A binder for this site on ribosomal protein L11 methylase faces a problem of mixed chemistry. Phenylalanines and isoleucines on the target's helices offer nonpolar surface, while glutamines, lysines and aspartates nearby need either water or hydrogen-bonding partners.

Target sequence: MSYLHVQGHQSMTFDYRRNQAYYDALEKVITPDSVVLDLGSGAGIHGILAAKLGAKKVYLVEPQDIIAVANQIAQLNGFSDRIECLKGKIEEIDLPEKVDVIISVFTGNFLLEEDLLPSLFYARDKYLKPGGVLIPEGAVMEAVPVYAPEIYNANIAAWSQPHMEIDQSPGRTYASQAIYYRTSLSKAKYLAEPHDLLAMDFYQATSTYCQTQVNFTIKELGEEPGLCHGFAGWFRMQLGDTWLSTAPHEPALHWSPAFLPLDPPIEVTAGEEISFKLQRPPFGDWVWQVKTSKTQQLRSTFFSTPRTIKTIKKIAHDYQPQINEKGKAAMYVLSHSDGTFSIKELGHYVKKEYPQLFSSSEKAIDFVQNLVGSFS

Starting minibinder sequence: SRVEQVKELLAEVKNDPAYPDQPKQVKEQLQLYEYAVSRGELTEGEAEAAMRIIMKMRNIIKLDRD

Predicted starting complex, target first:
């Protein structure tokens, strides 16, 4: 069971380096009159720190049930009179007042992943007082060409090695179009100085559209191989007077740097200038391109998944859907969800009715739990 | 018709100067759409959906020229 588990929030709640940066920024702006919004609060650590610093009122806004744990933490630490927990998305709830400070953790991996920043801009425009403070207040995306054989060989070149005499190389053409997170780039070697890609001022920004082109000058390599496996991408964000970087060589944070592969790797020489172009429309796919004097490559997460004519058929507006066995099981469960049967009973009944769908009673109970959570 | 528009868009993509340098899988996906069109396998609605995907491919390929 993966839903509602507090350990799913562990890497965020216990990130001491991140939490200290937020605390330091809050300490400089919180007064006894401060009204604070903790946007996407999770278990509430940053908003609770604002209350500890003496804020008059703190709103914790979180769409998931982890907000109940945030409420328990606030009560245990004596802040229940100043902390209000609101379950929901900021666009769907109404705060009773504007705020002096908005705290957010809406920077995803490589800044833009998960597309959370538009909700920050919404909250800013609707709820931030004139002269109010955003924490963080902005971010800068960065990239660098890298020599990174470990991540490249493990995720890209491995597809070209026969496994049990089976040629699996068709998978490589998709794997080389994906961006890799949560894979160590700590041993990656920088082939140039990092370059800023995009700076975003969260006070002014209205779009997360990314389209940029930068040039890298390949540095002196000494005895290191002049082979570019791709690009490392990350961001730094500004929290008051402090910058917090998610770069590969910095101590780890909850956020992971991105690896944007090239396949094949390209040969580079010291002093060579290479062009790097990056595009990501809001809610869209990443596109990255490298150009050298000898070659070019263009890659996109749009090409990282196979698409078939069957895929086209299902998105056509004239598609006539037919319910499958899993859908029939869902209808069975929902039609019996009239308040007379427990989740355990419904799990037993659906497994009995659809035995080929569920290898155990536990899986059938999970199916029922997930289903009723969306409709009950 | 939407089917004729798919044929025209496929031709536009294949005639783009950047097309020869595209990854093999891009070319293979376009061949699948060509085969589906030539066999009459697409309704007008399916052709419109195919156009949305092919236009994304075209826009990505055009990145080289912008």
């Amino acid at each position: 069971m993966s839903y509602l588990h507090v350990q799913g929030h562990q890497s965020m709640t216990f990130d001491y380096r991140r939490n200290q940066a937020y605390y330091d920024a809050l300490e400089k702006v919180i007064t006894p009159d401060s009204v604070v919004l903790d946007l996407g609060s999770g278990a509430g650590i940053h908003g609770i720190l604002a209350a500890k610093l003496g804020a008059k009122k703190v709103y914790l806004v979180e769409p998931q049930d982890i907000i109940a744990v945030a409420n328990q933490i606030a009560q245990l630490n004596g802040f229940s009179d100043r902390i209000e927990c609101l379950k929901g998305k900021i666009e769907e709830i109404d705060l009773p007042e504007k705020v002096d400070v908005i705290i957010s953790v809406f920077t995803g991996n490589f800044l833009l992943e998960e597309d959370l920043l538009p909700s920050l801009f919404y909250a800013r425009d609707k709820y931030l007082k004139p002269g109010g403070v955003l924490i963080p207040e902005g971010a800068v995306m960065e990239a660098v060409p890298v020599y990174a054989p470990e991540i490249y060989n493990a995720n890209i070149a491995a597809w070209s090695q026969p496994h049990m005499e089976i040629d699996q190389s068709p998978g490589r053409t998709y794997a080389s179009q994906a961006i890799y997170y949560r894979t160590s780039l700590s041993k990656a070697k920088y082939l140039a100085e990092p370059h800023d890609l995009l700076a975003m001022d969260f006070y002014q920004a209205t779009s997360t559209y990314c389209q940029t082109q930068v040039n890298f000058t390949i540095k002196e390599l000494g005895e290191e191989p002049g082979l570019c496996h791709g690009f490392a991408g990350w961001f730094r964000m500004q929290l008051g007077d402090t910058w917090l970087s998610t770069a590969p060589h910095e101590p780890a944070l909850h956020w992971s740097p991105a690896f944007l592969p090239l396949d094949p790797p390209i040969e580079v020489t010291a002093g060579e200038e290479i062009s790097f172009k990056l595009q990501r429309p809001p809610f869209g796919d990443w596109v990255w391109q490298v150009k050298t004097s000898k070659t070019q490559q263009l890659r996109s997460t749009f090409f990282s998944t196979p698409r078939t004519i069957k895929t086209i058929k299902k998105i056509a507006h004239d598609y006539q859907p037919q319910i499958n066995e899993k859908g029939k099981a869902a209808m069975y469960v929902l039609s019996h969800s009239d308040g007379t049967f427990s989740i355990k009973e419904l799990g037993h009944y659906v497994k009995k009715e659809y035995p080929q769908l569920f290898s155990s009673s536990e899986k059938a109970i999970d199916f029922v739990q997930n289903l009723v959570g969306s409709f009950s | 018709s939407r089917v004729e528009q798919v044929k025209e868009l496929l031709a536009e993509v294949k005639n783009d100067p950047a097309y020869p340098d595209q990854p093999k899988q891009v070319k293979e996906q376009l061949q699948l759409y060509e085969y589906a069109v030539s066999r009459g396998e697409l309704t007008e609605g399916e052709a419109e959906a195919a156009m949305r995907i092919i236009m994304k491919m075209r826009n990505i390929i055009k990145l080289d020229r912008d």

The structures and binding effects described here, however plausible, are computed rather than measured. The binder has 66 residues, so all higher numbers belong to the target. Each mutant is made from the reference, the best design so far, and compared with it.

## Mutant 1: position 64

With p.Asp64Ser in helix 3, binding is expected to stay level with the reference. Asp64 hydrogen-bonds to Gln289, makes a backbone hydrogen bond with Lys291 and rests on Leu298, whereas serine only grazes these target strands. Binder Gln25 gains contact with Tyr174, which may offset the loss. Aspartate stays.

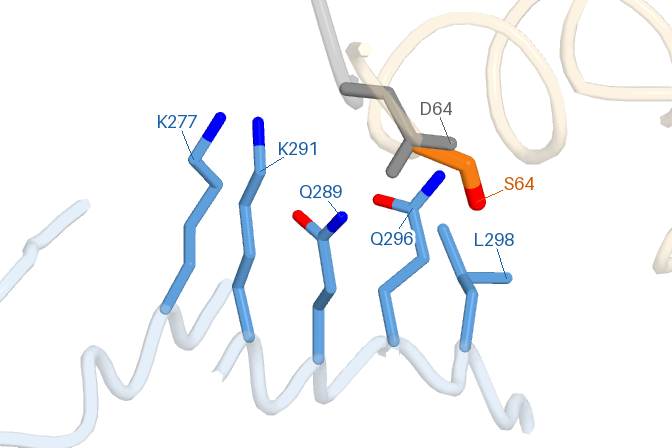
The p.Asp64Ser site, with the old side chain gray, the new one orange, and target residues including Gln289, Lys291 and Leu298 blue. Dashes in these pictures mark polar contacts in a single prediction; some don't hold up in repeat predictions, and the text doesn't count them.

## Mutant 2: positions 42 and 46

Predicted binding under p.Leu42Glu and p.Glu46Arg is impaired. Leu42, in a loop, has no consistent target partner, but Glu46 in helix 3 lies against Ala316 and forms a salt bridge with Lys313. The mutant cannot be placed reliably on the target. Arginine might repel Lys313, though the new glutamate could also be responsible. Both are discarded.

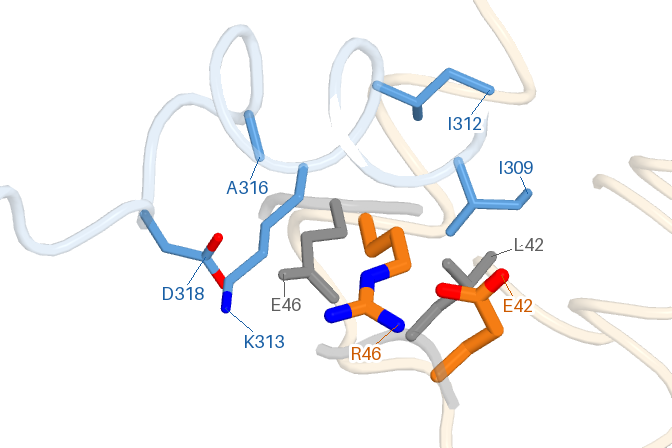
The p.Leu42Glu and p.Glu46Arg sites with target Ile309, Lys313 and Ala316.

## Mutant 3: position 49

With p.Ala49Trp in place in helix 3, the binder is predicted to match the reference. Alanine's methyl group sits against target Ile315. Where the much larger indole would lie is uncertain, and with no evident benefit it is not adopted.

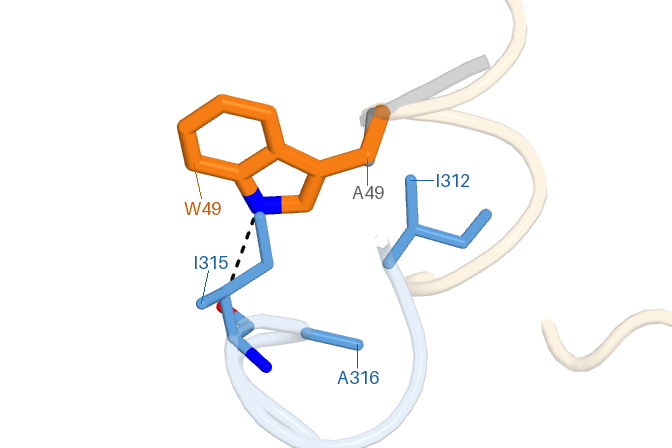
The p.Ala49Trp site with target Ile312, Ile315 and Ala316.

## Mutant 4: position 46

Once p.Glu46Pro is introduced in helix 3, binding is expected to remain about the same. Proline cannot reproduce the salt bridge to Lys313, which suggests that this ion pair is dispensable, although no dependable model of the complex shows what replaces it. Glutamate is retained.

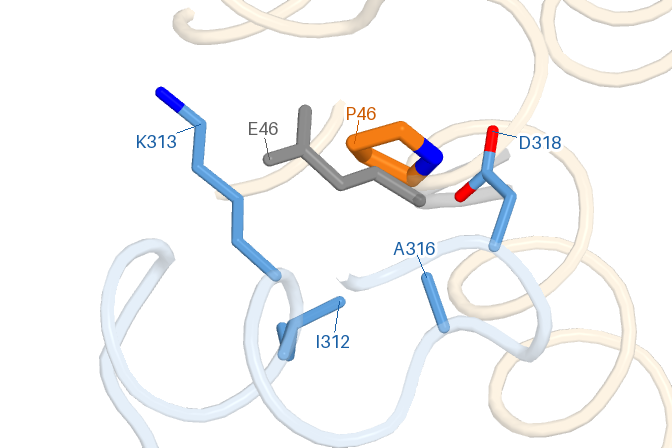
The p.Glu46Pro site with target Lys313, Ala316 and Asp318.

## Mutant 5: positions 29 and 64

Computed binding under p.Gln29Val and p.Asp64Ile is preserved. Gln29 in helix 2 only brushes Thr305 and Arg307, while Asp64 hydrogen-bonds to the target's strands. Both polar side chains become branched hydrocarbons, but the bound arrangement is too uncertain to explain the result. Neither is kept.

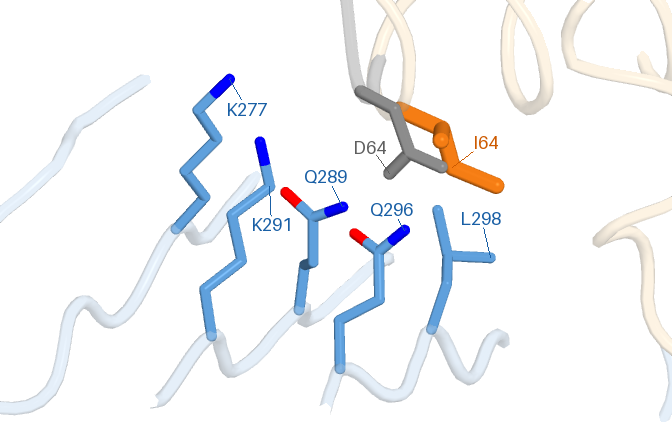
The p.Asp64Ile site with target Gln289, Lys291 and Leu298.

## Mutant 6: position 31

Carrying p.Gln31Arg in helix 2, the binder is predicted to equal the reference. Gln31 has no lasting contact with the target, so a charge here may simply go unused. The mutant's placement is unresolved, and the reference stands.

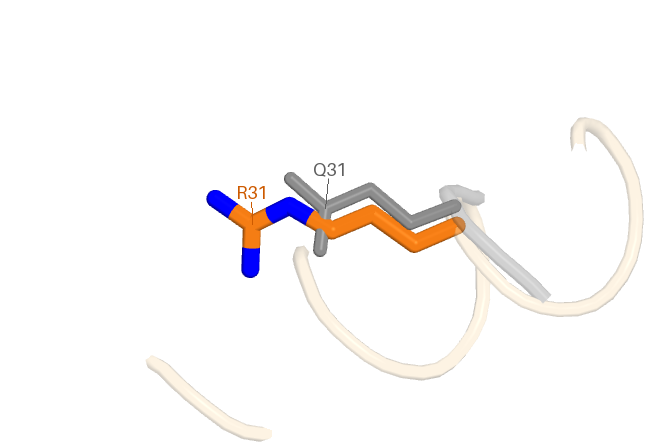
The p.Gln31Arg site, with no target residue near enough to draw.

## Mutant 7: positions 26 and 36

With p.Val26Leu and p.Ala36Met, both in helix 2, binding is expected to hold level. Leucine meets Phe303 as valine does, and methionine extends alanine's contact with Ile309 to Ile312. Elsewhere, binder Gln25 settles against Phe303 and Leu32 against Thr308, but Tyr33 leaves Ile309 and Glu46 leaves Ala316. Gains and losses may cancel, and neither substitution is carried forward.

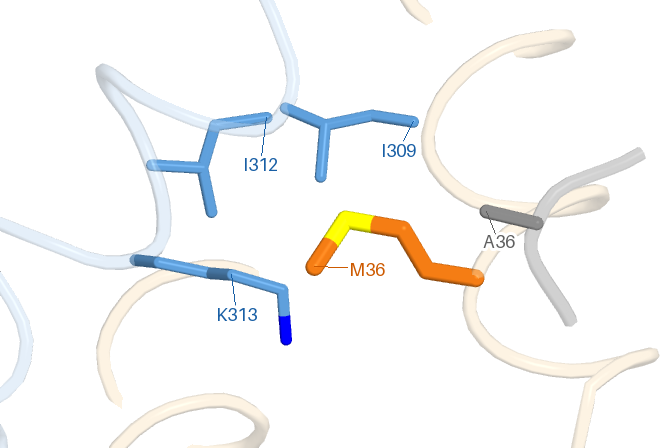
The p.Ala36Met site with target Ile309, Ile312 and Lys313.

## Mutant 8: positions 13 and 63

Under p.Val13Ile and p.Leu63Ser, modelled binding is maintained. Position 13 in helix 1 makes no steady contact in either form. In helix 3, serine keeps the backbone hydrogen bond to Lys277 but exchanges leucine's packing against Lys277 and Val287 for a hydrogen bond to Gln279. Binder Asp21 also bonds to Gln296, while Glu46 loses Ala316. The trade appears even, and the reference is unchanged.

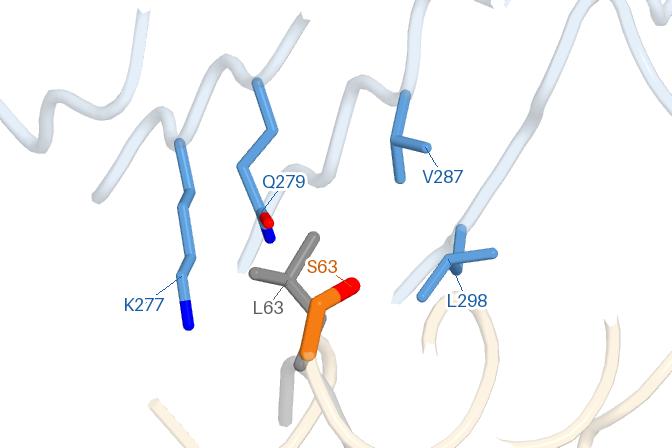
The p.Leu63Ser site with target Lys277, Gln279 and Val287.

## Mutant 9: position 50

With p.Ala50Leu in place in helix 3, the binder is predicted to outperform the reference. Alanine scarcely reaches target Ile312, whereas leucine packs against it, probably filling a gap and shielding hydrocarbon from water.

The effects spread along the interface. Binder Gln25 meets Tyr174, Tyr33 hydrogen-bonds to the backbone of Arg307, and Leu63 gains a backbone hydrogen bond with Gln289, although Arg52 loses its bond to the Ile315 backbone. This mutant becomes the reference.

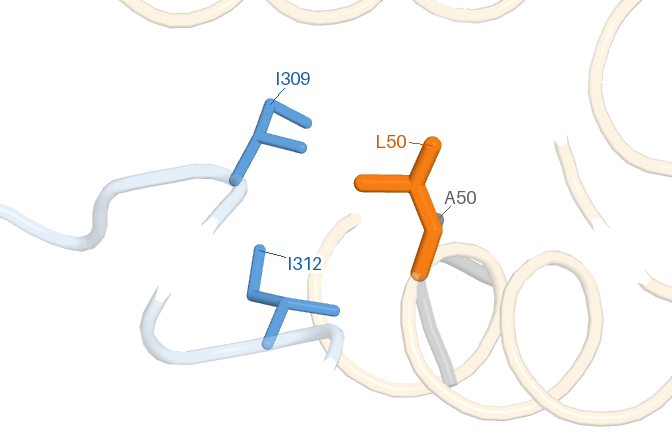
The p.Ala50Leu site with target Ile309 and Ile312.

## Mutant 10: positions 54 and 64

Once p.Ile54Leu and p.Asp64Phe are added in helix 3, binding is expected to stay level. Neither residue at position 54 engages the target consistently. Phenylalanine keeps the backbone hydrogen bond to Gln289 and spreads over Gln296, Gln297 and Leu298, perhaps just repaying the loss of aspartate's side-chain bond to Gln289. Neither substitution is retained.

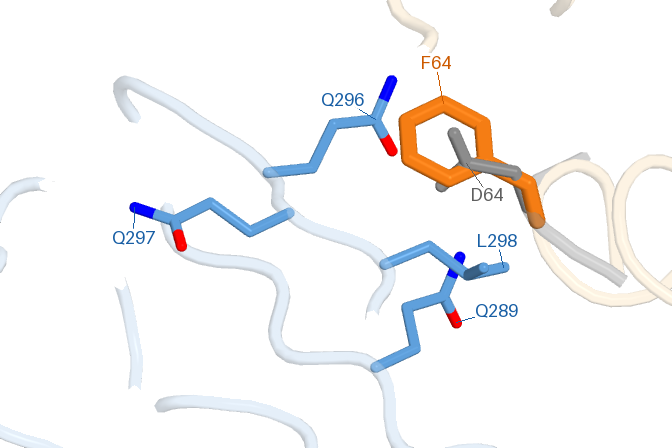
The p.Asp64Phe site with target Gln289, Gln296, Gln297 and Leu298.

## Mutant 11: positions 46 and 60

Predicted binding under p.Glu46Tyr and p.Ile60Trp, both in helix 3, is weakened. In the reference, Glu46 leans on Lys313, and Ile60 nestles among Val287, Leu298, Ser300, Phe302 and Phe303. Tryptophan may be too bulky for that enclosure, but there is no trustworthy complex to inspect, and tyrosine may share the blame. Both are dropped.

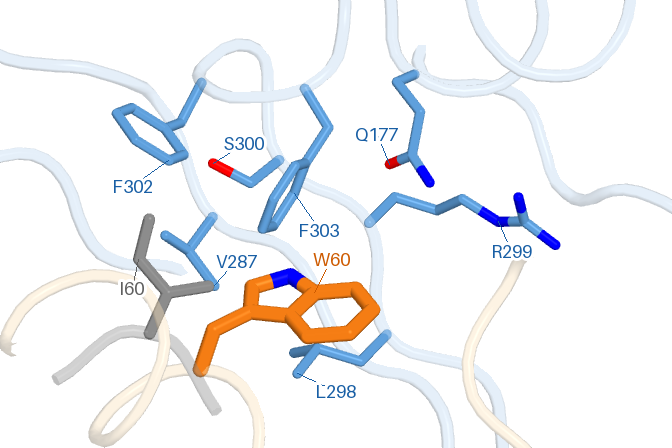
The p.Ile60Trp site with target Val287, Leu298, Phe302 and Phe303.

## Mutant 12: position 45

With p.Gly45Met in helix 3, the binder matches the reference in predicted binding. Glycine's backbone hydrogen bond to Asp318 gives way to methionine packing against His317 and Asp318, apparently an exchange of similar worth. Glycine remains.

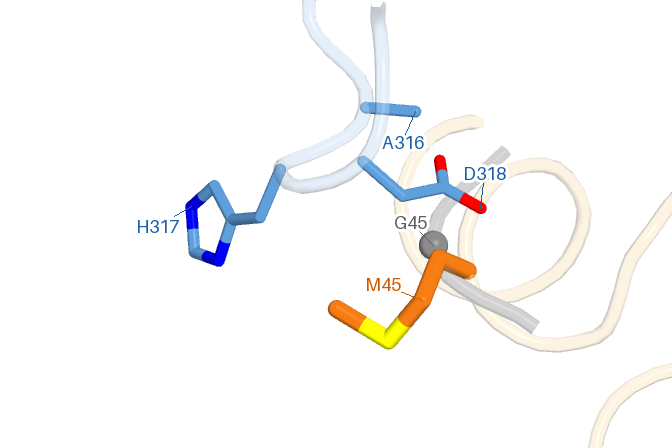
The p.Gly45Met site with target Ala316, His317 and Asp318.

## Mutant 13: positions 23 and 64

When p.Pro23Tyr and p.Asp64Ser are combined, binding is expected to increase over the reference. Pro23 in helix 2 skims Gln177 and Arg299, while tyrosine finds no stable partner. Ser64 stays against Leu298 and makes a backbone hydrogen bond with Gln296 in place of aspartate's bonds to Gln289. Binder Leu50 now reaches Ile309, and Lys56 forms a salt bridge with Asp285.

The local contacts do not readily explain the gain, which may reflect a shift in how the binder sits. Serine alone is neutral in the starting design, but neither substitution is isolated in this background. Both join Leu50 in the reference.

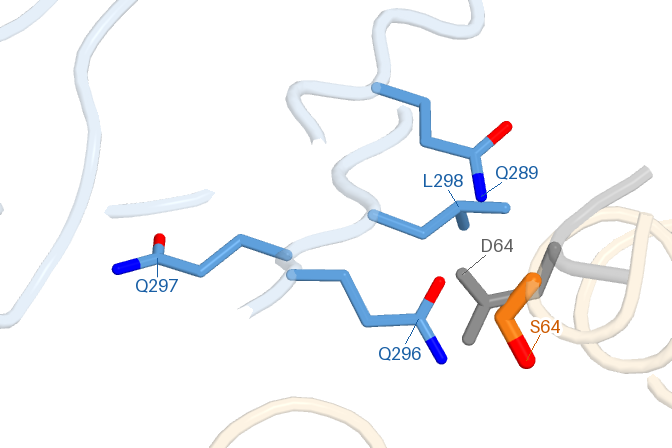
The p.Asp64Ser site with target Gln289, Gln296 and Leu298.

## Mutant 14: positions 29 and 63

Computed binding under p.Gln29Phe and p.Leu63Met is improved. In helix 2, glutamine's hydrogen bond to the Arg307 backbone is replaced by phenylalanine lying against that residue, a pairing that often suits aromatic rings and arginine. In helix 3, methionine gives up leucine's packing on Gln279 and backbone bond to Gln289, only lightly touching Lys277 and Gln279.

Binder Ala18, Tyr19 and Asp21 gain contacts with Gln296, Leu298 and Thr173, respectively, while Val26 releases Phe303 and Tyr33 releases Arg307 and Ile309. The added surface may outweigh these losses, though neither substitution can be credited alone. Both are kept.

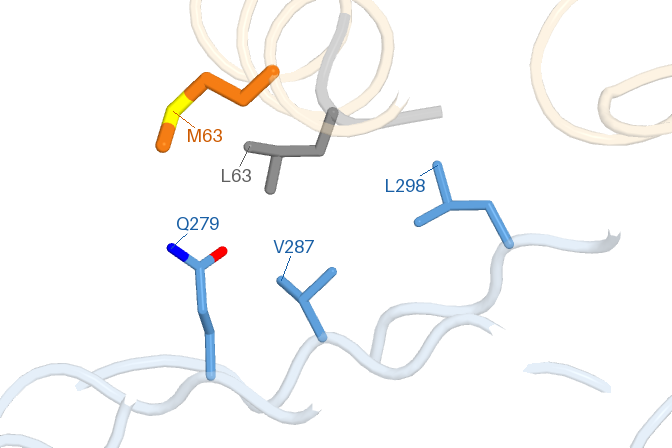
The p.Leu63Met site with target Gln279, Val287 and Leu298.

## What the target asks of a binder

The best design carries p.Pro23Tyr, p.Gln29Phe, p.Ala50Leu, p.Leu63Met and p.Asp64Ser. Its predicted binding is far better than that of the start, and its interface is modelled with confidence.

Final sequence: SRVEQVKELLAEVKNDPAYPDQYKQVKEFLQLYEYAVSRGELTEGEAEALMRIIMKMRNIIKMSRD

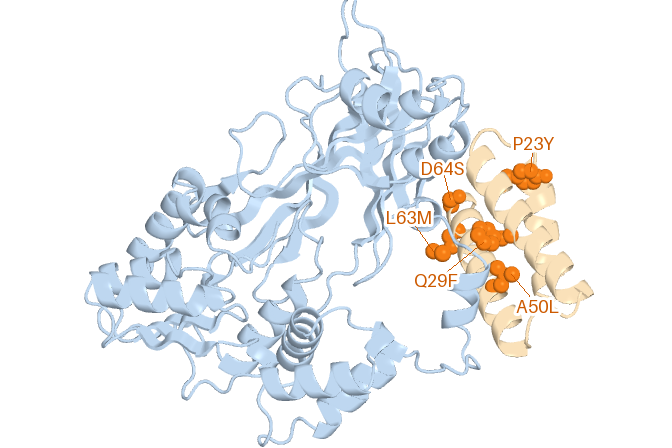
The final complex, with the target pale blue, the binder pale orange and the side chains that differ from the start as orange spheres.

The predictions favor a nonpolar face on helix 3. Binder Ile53, Met57, Ile60 and Ile61 cover the target's Phe302 and Phe303, while Ala49 meets Ile315 and Ala316. Position 50 benefits from an aliphatic side chain long enough to reach Ile312, the one gain traced to a single substitution. On helix 2, the favored design sets an aromatic ring at position 29 against Arg307 and Leu32 against Ile309.

Around this core, the models favor complementary polar groups: Asp21 with Arg299, Lys56 with Asp285, Gln22 and Gln25 with the target backbone, and Thr43 and the Gly45 backbone with Asp318. Position 64 tolerates varied chemistry, and the extra bulk tried at 45 and 49 brings no predicted advantage. The predictions argue against pairing Glu42 with Arg46 near target Lys313, and against pairing Tyr46 with a tryptophan at the closely surrounded position 60.